The target was an antitoxin from Alphaproteobacteria, possibly a single domain of that protein, with the sequence: MPQVRAVPASDFSRNFGKYQDEAIKAGVINVTSHGRVVGAYLSATELEHFERLKRREREVLKIGELDDDTLAAIEAAEYGVEPR

The site spanned its N-terminal strand, a helical segment and a loop between strands. The starting binder was an antibody Fv with the sequence: VH: DVQLQESGPSLVKPSQTLSLTCSVTGDSIKYYVLSWIRKFPGNRLEYMGYVLPNGEAVYNPSLKSRISITRDTSKNQYYLDLNSVTTEDTATYYCANDDGDYWGQGTLVTVSA VL: DIVLTQSPATLSVTPGNSVSLSCRASQSISDFLHWYQQKSHESPRLLIKYASELESGIPSRFRGRGRGTRFRLSINSVETEDFGMYFCQQSWSQLLTFGGGTKLEIK

Residues were numbered sequentially along each chain. None of these binders was made or assayed; all structures and binding effects were computed.

In the starting model, the heavy chain held the target's R5, A6 and P8 and much of the stretch from T32 to V37. The light chain faced the target's S10, D11, R14, N15 and K18.

The first candidate carried heavy-chain Y32->Q, replacing a CDR-H1 tyrosine that lay against the target's G35 and R36. Predicted affinity fell sharply relative to the starting design. No reliable pose emerged, but glutamine plausibly lacked the broad, flat face that a ring can rest on a glycine-containing loop.

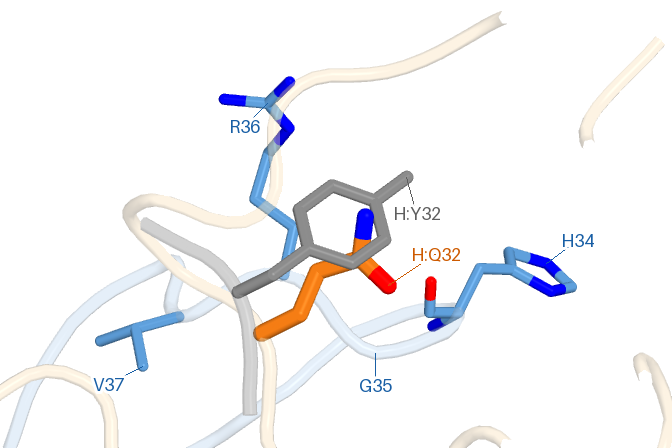
Heavy-chain Y32->Q is overlaid on the earlier pose, with the old side chain gray, the new one orange and target H34, G35, R36 and V37 blue. Only one of the repeated predictions is pictured each time, with dashes for its possible hydrogen bonds; the text counts only contacts that most of the models share.

The next candidate combined heavy-chain Y32->M + light-chain S30->K, exchanging the same tyrosine and a CDR-L1 serine that had no persistent target contact. The pair was predicted to impair binding severely. The complex could not be modelled with confidence, and this candidate alone could not separate the two effects.

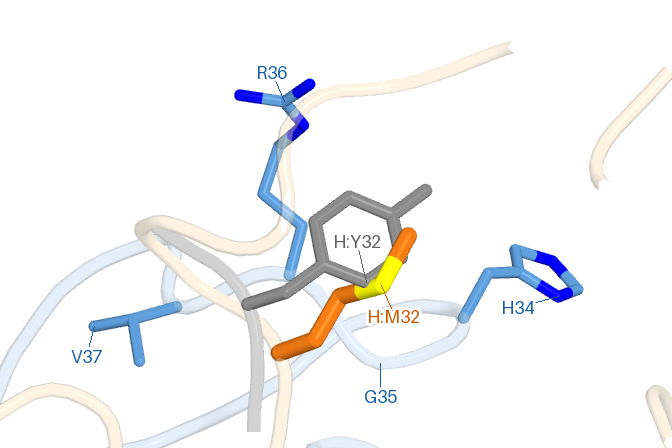
Heavy-chain Y32->M is overlaid on the earlier pose beside target H34, G35, R36 and V37.

Heavy-chain G100->L added a side chain at a CDR-H3 position that made no lasting contact with the target. Predicted affinity rose, and this candidate became the running best. The leucine did not engage the target either, but heavy-chain CDR-H2 gained a hold on the target's R5: Y50 hydrogen-bonded to its backbone, L52 packed against it and E56 formed a salt bridge. Hydrogen bonds from heavy-chain D99 and D101 to target H34, and from light-chain S91 to target D11, were lost. The benefit was probably indirect, perhaps because replacing a flexible glycine restrained the loop.

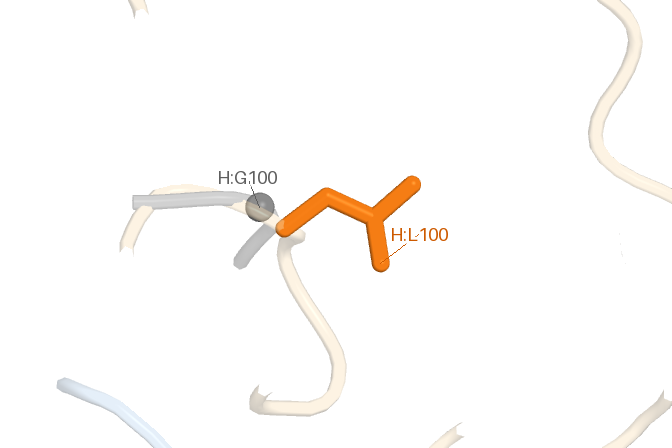
Heavy-chain G100->L is shown with no target residue near enough to draw.

On this background, heavy-chain L52->T shortened the CDR-H2 leucine that now rested against the target's R5. The modelled interface deteriorated greatly. No dependable pose was obtained; the smaller, more polar threonine may have offered too little nonpolar surface to the target strand.

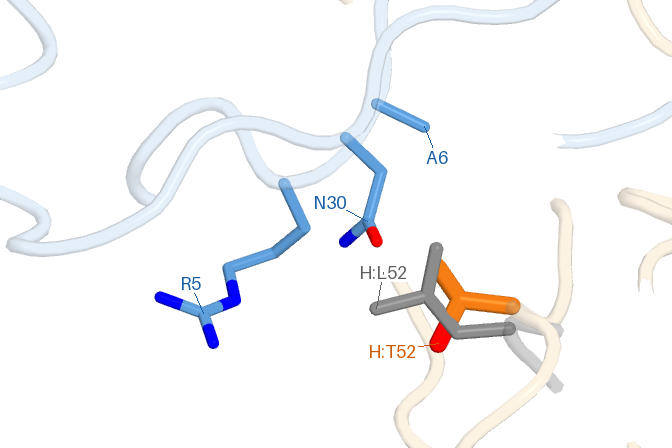
Heavy-chain L52->T is overlaid on the earlier pose near target R5, A6 and N30.

Heavy-chain Y32->G removed the side chain covering the target's G35 and R36 altogether. This was predicted to diminish binding drastically. The binder could not be placed reliably, and both the missing ring and a looser CDR-H1 backbone were possible causes.

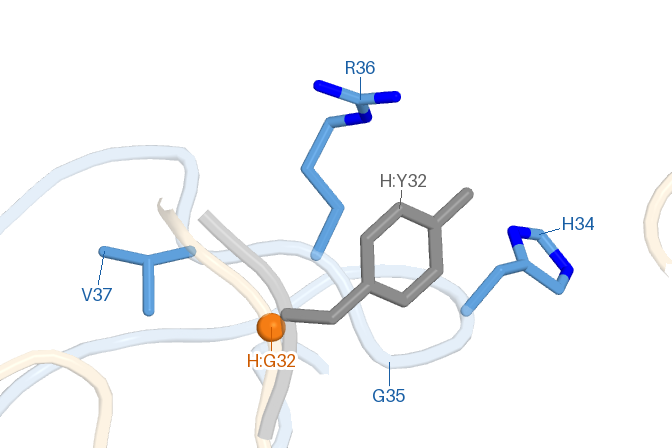
Heavy-chain Y32->G is overlaid on the earlier pose with target H34, G35, R36 and V37.

Heavy-chain Y31->F + light-chain S91->T altered a tyrosine whose backbone hydrogen-bonded to that of target V37, and a CDR-L3 serine that only grazed target D11. Predicted affinity fell. F31 kept the backbone bond and T91 hydrogen-bonded to D11, but heavy-chain Y50 and V58 stopped packing against target R5, and light-chain Q94 lost its bond to the backbone of target P2. These distant losses may have outweighed the local gain, although neither mutation was isolated here.

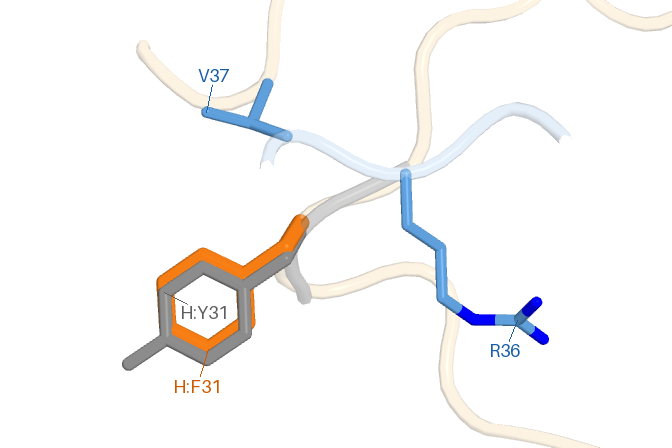
Heavy-chain Y31->F is shown beside target R36 and V37.

Heavy-chain L52->Q put an amide in place of the leucine lying against target R5. A large drop in predicted affinity followed. The glutamine hydrogen-bonded to the target's V4 backbone and N30 and touched A6, while light-chain Q94 came to rest on R5. However, R5 lost its contacts with heavy-chain Y50 and its salt bridge to heavy-chain E56. Together with the threonine result, this suggested that nonpolar packing mattered more here than added hydrogen bonds.

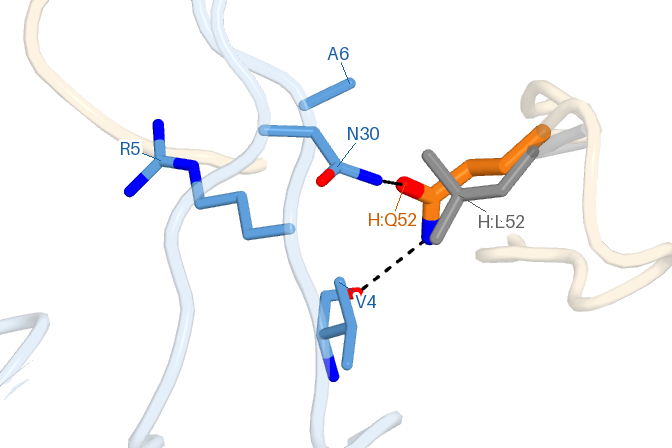
Heavy-chain L52->Q is shown with target V4, R5, A6 and N30.

Heavy-chain P53->Y replaced a CDR-H2 proline that sat against the target's V37. The mutation was predicted to impair binding greatly. With no trustworthy pose, the cause remained uncertain: tyrosine may have been too bulky, or the loop may have needed the rigidity of proline.

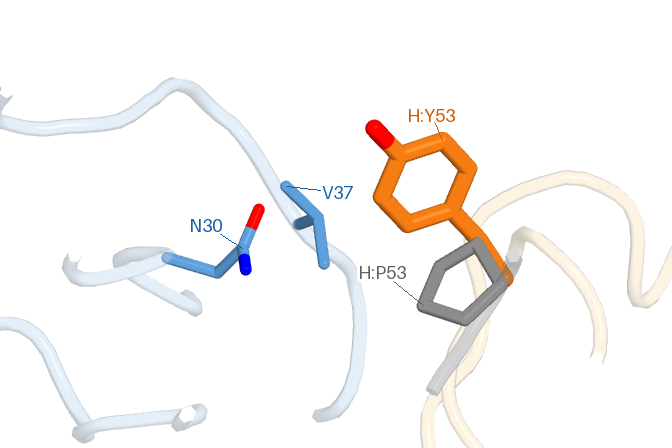
Heavy-chain P53->Y is shown near target N30 and V37.

In heavy-chain D101->H + light-chain Q94->Y, the original aspartate lightly brushed target H34, while the glutamine bonded to the backbone of target P2 and leaned on V4. The modelled interface deteriorated severely. No convincing pose remained to show whether the lost charge, the added ring or both were responsible.

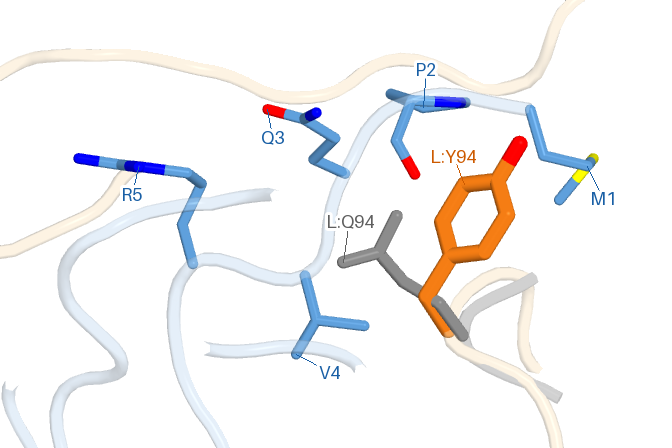
Light-chain Q94->Y is overlaid on the earlier pose beside target M1, P2, Q3, V4 and R5.

Light-chain E53->Y exchanged a CDR-L2 glutamate that formed a salt bridge with the target's R14. It was predicted to diminish binding. The tyrosine made only glancing contact with R14, and heavy-chain V58 lost its packing against target P2. A neutral ring apparently could not substitute for charge pairing with this arginine.

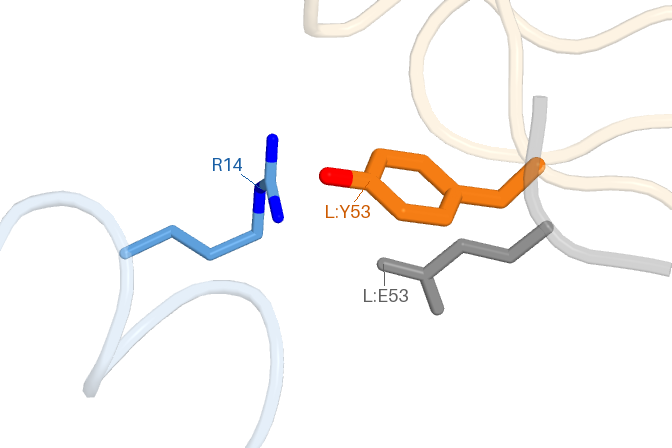
Light-chain E53->Y is shown with target R14.

Heavy-chain Y32->M was then examined alone, again replacing the ring over target G35 and R36. Predicted affinity fell steeply. Methionine scarcely reached either residue, the pose shifted, and heavy-chain Y50 and L52 lost their hold on target R5. As with glutamine and glycine, the likely deficit was the flat aromatic surface, which a flexible hydrophobic chain did not reproduce.

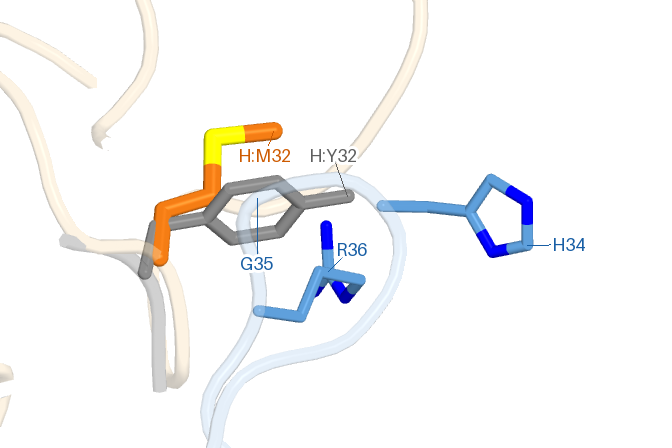
Heavy-chain Y32->M is shown beside target H34, G35 and R36.

Heavy-chain Y31->V + light-chain L95->W changed the backbone partner of target V37 and a CDR-L3 leucine touching target M1. Together they were predicted to diminish binding greatly. The binding geometry was unresolved; branched valine might have disturbed CDR-H1, or tryptophan might have crowded the target's N terminus.

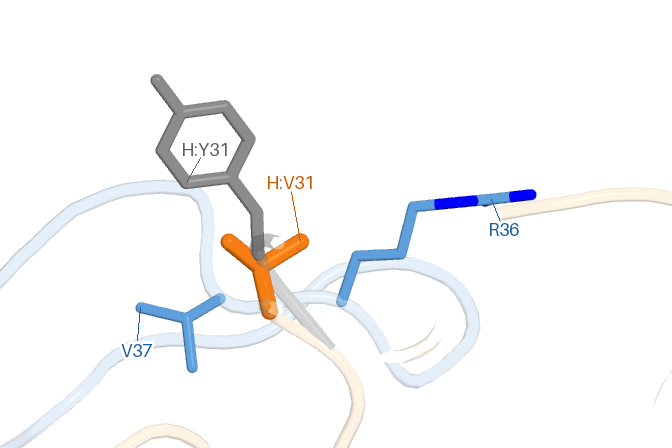
Heavy-chain Y31->V is shown near target R36 and V37.

Heavy-chain N97->H + light-chain F32->H introduced histidines where asparagine had contacted target G35 and phenylalanine had lain across target D11 and R14. The modelled interface deteriorated sharply. No credible pose was found, so crowding at the target loop could not be distinguished from weaker packing on its helix.

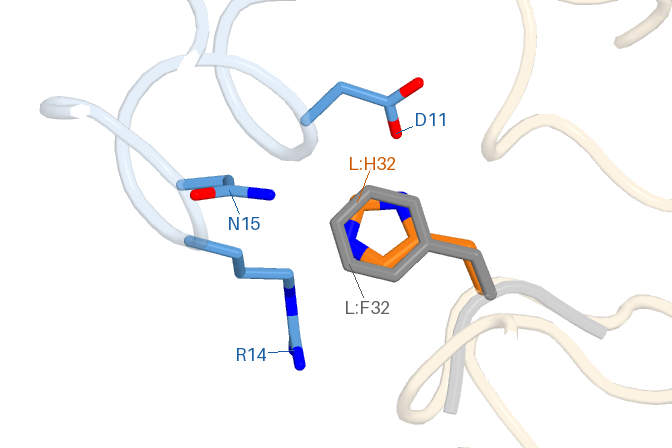
Light-chain F32->H is overlaid on the earlier pose with target D11, R14 and N15.

Heavy-chain Y31->F + heavy-chain D98->V altered the backbone partner of target V37 and a CDR-H3 aspartate that both hydrogen-bonded to and packed against target T32. The pair was predicted to improve binding, and both mutations joined the running best. F31 retained the backbone bond, V98 packed against T32, and heavy-chain D99 took over hydrogen bonding to that threonine. Heavy-chain D27 and N97 gained packing on target R36 and H34, respectively. Heavy-chain V33 lost its packing on target A6 and T32, and light-chain Q94 its bond to target P2. Valine may have suited the threonine's methyl group while avoiding the cost of burying a charge, though this pair alone could not assign credit.

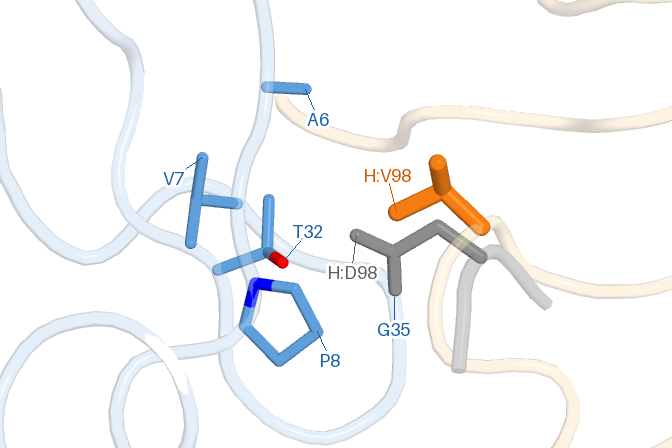
Heavy-chain D98->V is shown among target A6, V7, P8, T32 and G35.

Heavy-chain V58->Y enlarged a CDR-H2 residue that contacted the target's P2 and R5. It was predicted to boost binding and was carried forward. The tyrosine itself only skimmed target V4, but heavy-chain Y50 moved its packing from R5 to V4, light-chain Q94 bonded to the V4 backbone, and light-chain F32 reached target Y19. The gain possibly came from a reseating of the target's N-terminal segment, since the tyrosine's own contact explained little.

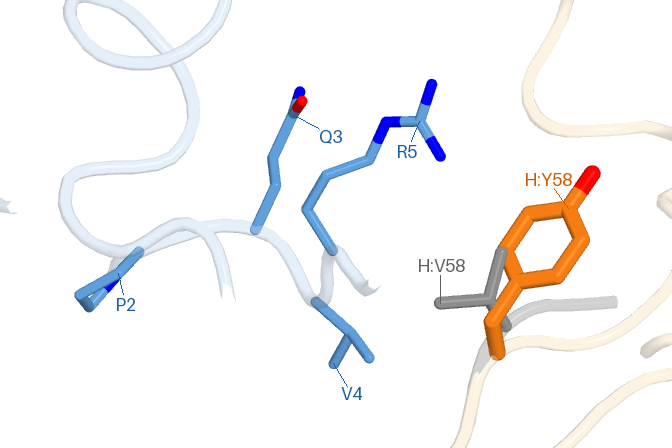
Heavy-chain V58->Y is shown with target P2, Q3, V4 and R5.

Heavy-chain F31->Y restored the hydroxyl on the residue paired with the backbone of target V37. Predicted affinity was essentially unchanged, and the running best kept phenylalanine. The backbone bond persisted, suggesting that the hydroxyl mattered little. By inference across different backgrounds, heavy-chain D98->V probably drove the gain in its pair, and light-chain S91->T the loss in its own.

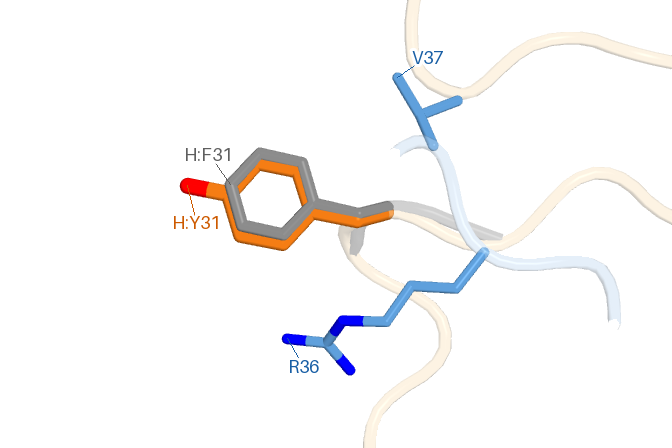
Heavy-chain F31->Y is shown beside target R36 and V37.

The best design overall carried heavy-chain Y31->F + V58->Y + D98->V + G100->L, with the light chain unchanged. Its predicted affinity was far above that of the starting design, and its interface was modelled with moderate confidence. Its sequence was: VH: DVQLQESGPSLVKPSQTLSLTCSVTGDSIKFYVLSWIRKFPGNRLEYMGYVLPNGEAYYNPSLKSRISITRDTSKNQYYLDLNSVTTEDTATYYCANVDLDYWGQGTLVTVSA VL: DIVLTQSPATLSVTPGNSVSLSCRASQSISDFLHWYQQKSHESPRLLIKYASELESGIPSRFRGRGRGTRFRLSINSVETEDFGMYFCQQSWSQLLTFGGGTKLEIK

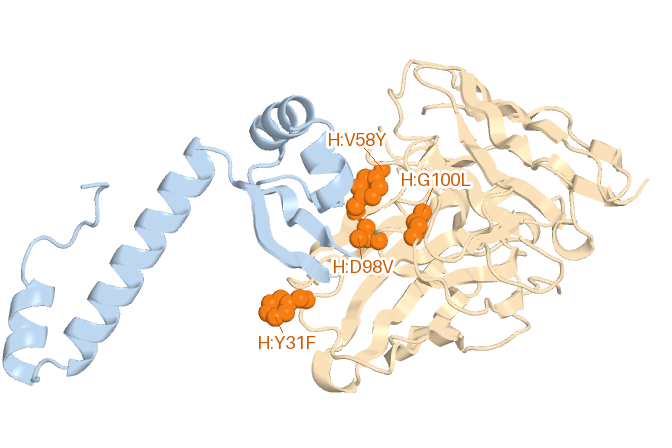
The final complex is shown with the target pale blue, the binder pale orange and the mutated side chains as orange spheres.

Around the target's T32 to V37, the predictions favored an aromatic ring at heavy-chain 32, proline at heavy-chain 53 and probably a small nonpolar residue at heavy-chain 98. Backbone bonds from heavy-chain 31 (phenylalanine or tyrosine) and V33, and polar contacts from heavy-chain D27, N97, D99 and D101, completed that patch. Near the target's N terminus, they favored leucine at heavy-chain 52 and tyrosine over valine at 58, while leucine at heavy-chain 100 appeared to help indirectly. On the helical face, the preferred design kept acidic light-chain D31 and E53 against target R14, with aromatic packing from light-chain F32, Y50 and W92. The predictions disfavored nonaromatic residues at heavy-chain 32, polar ones at heavy-chain 52, a bulky ring at heavy-chain 53, and trading the charge at light-chain 53 for tyrosine.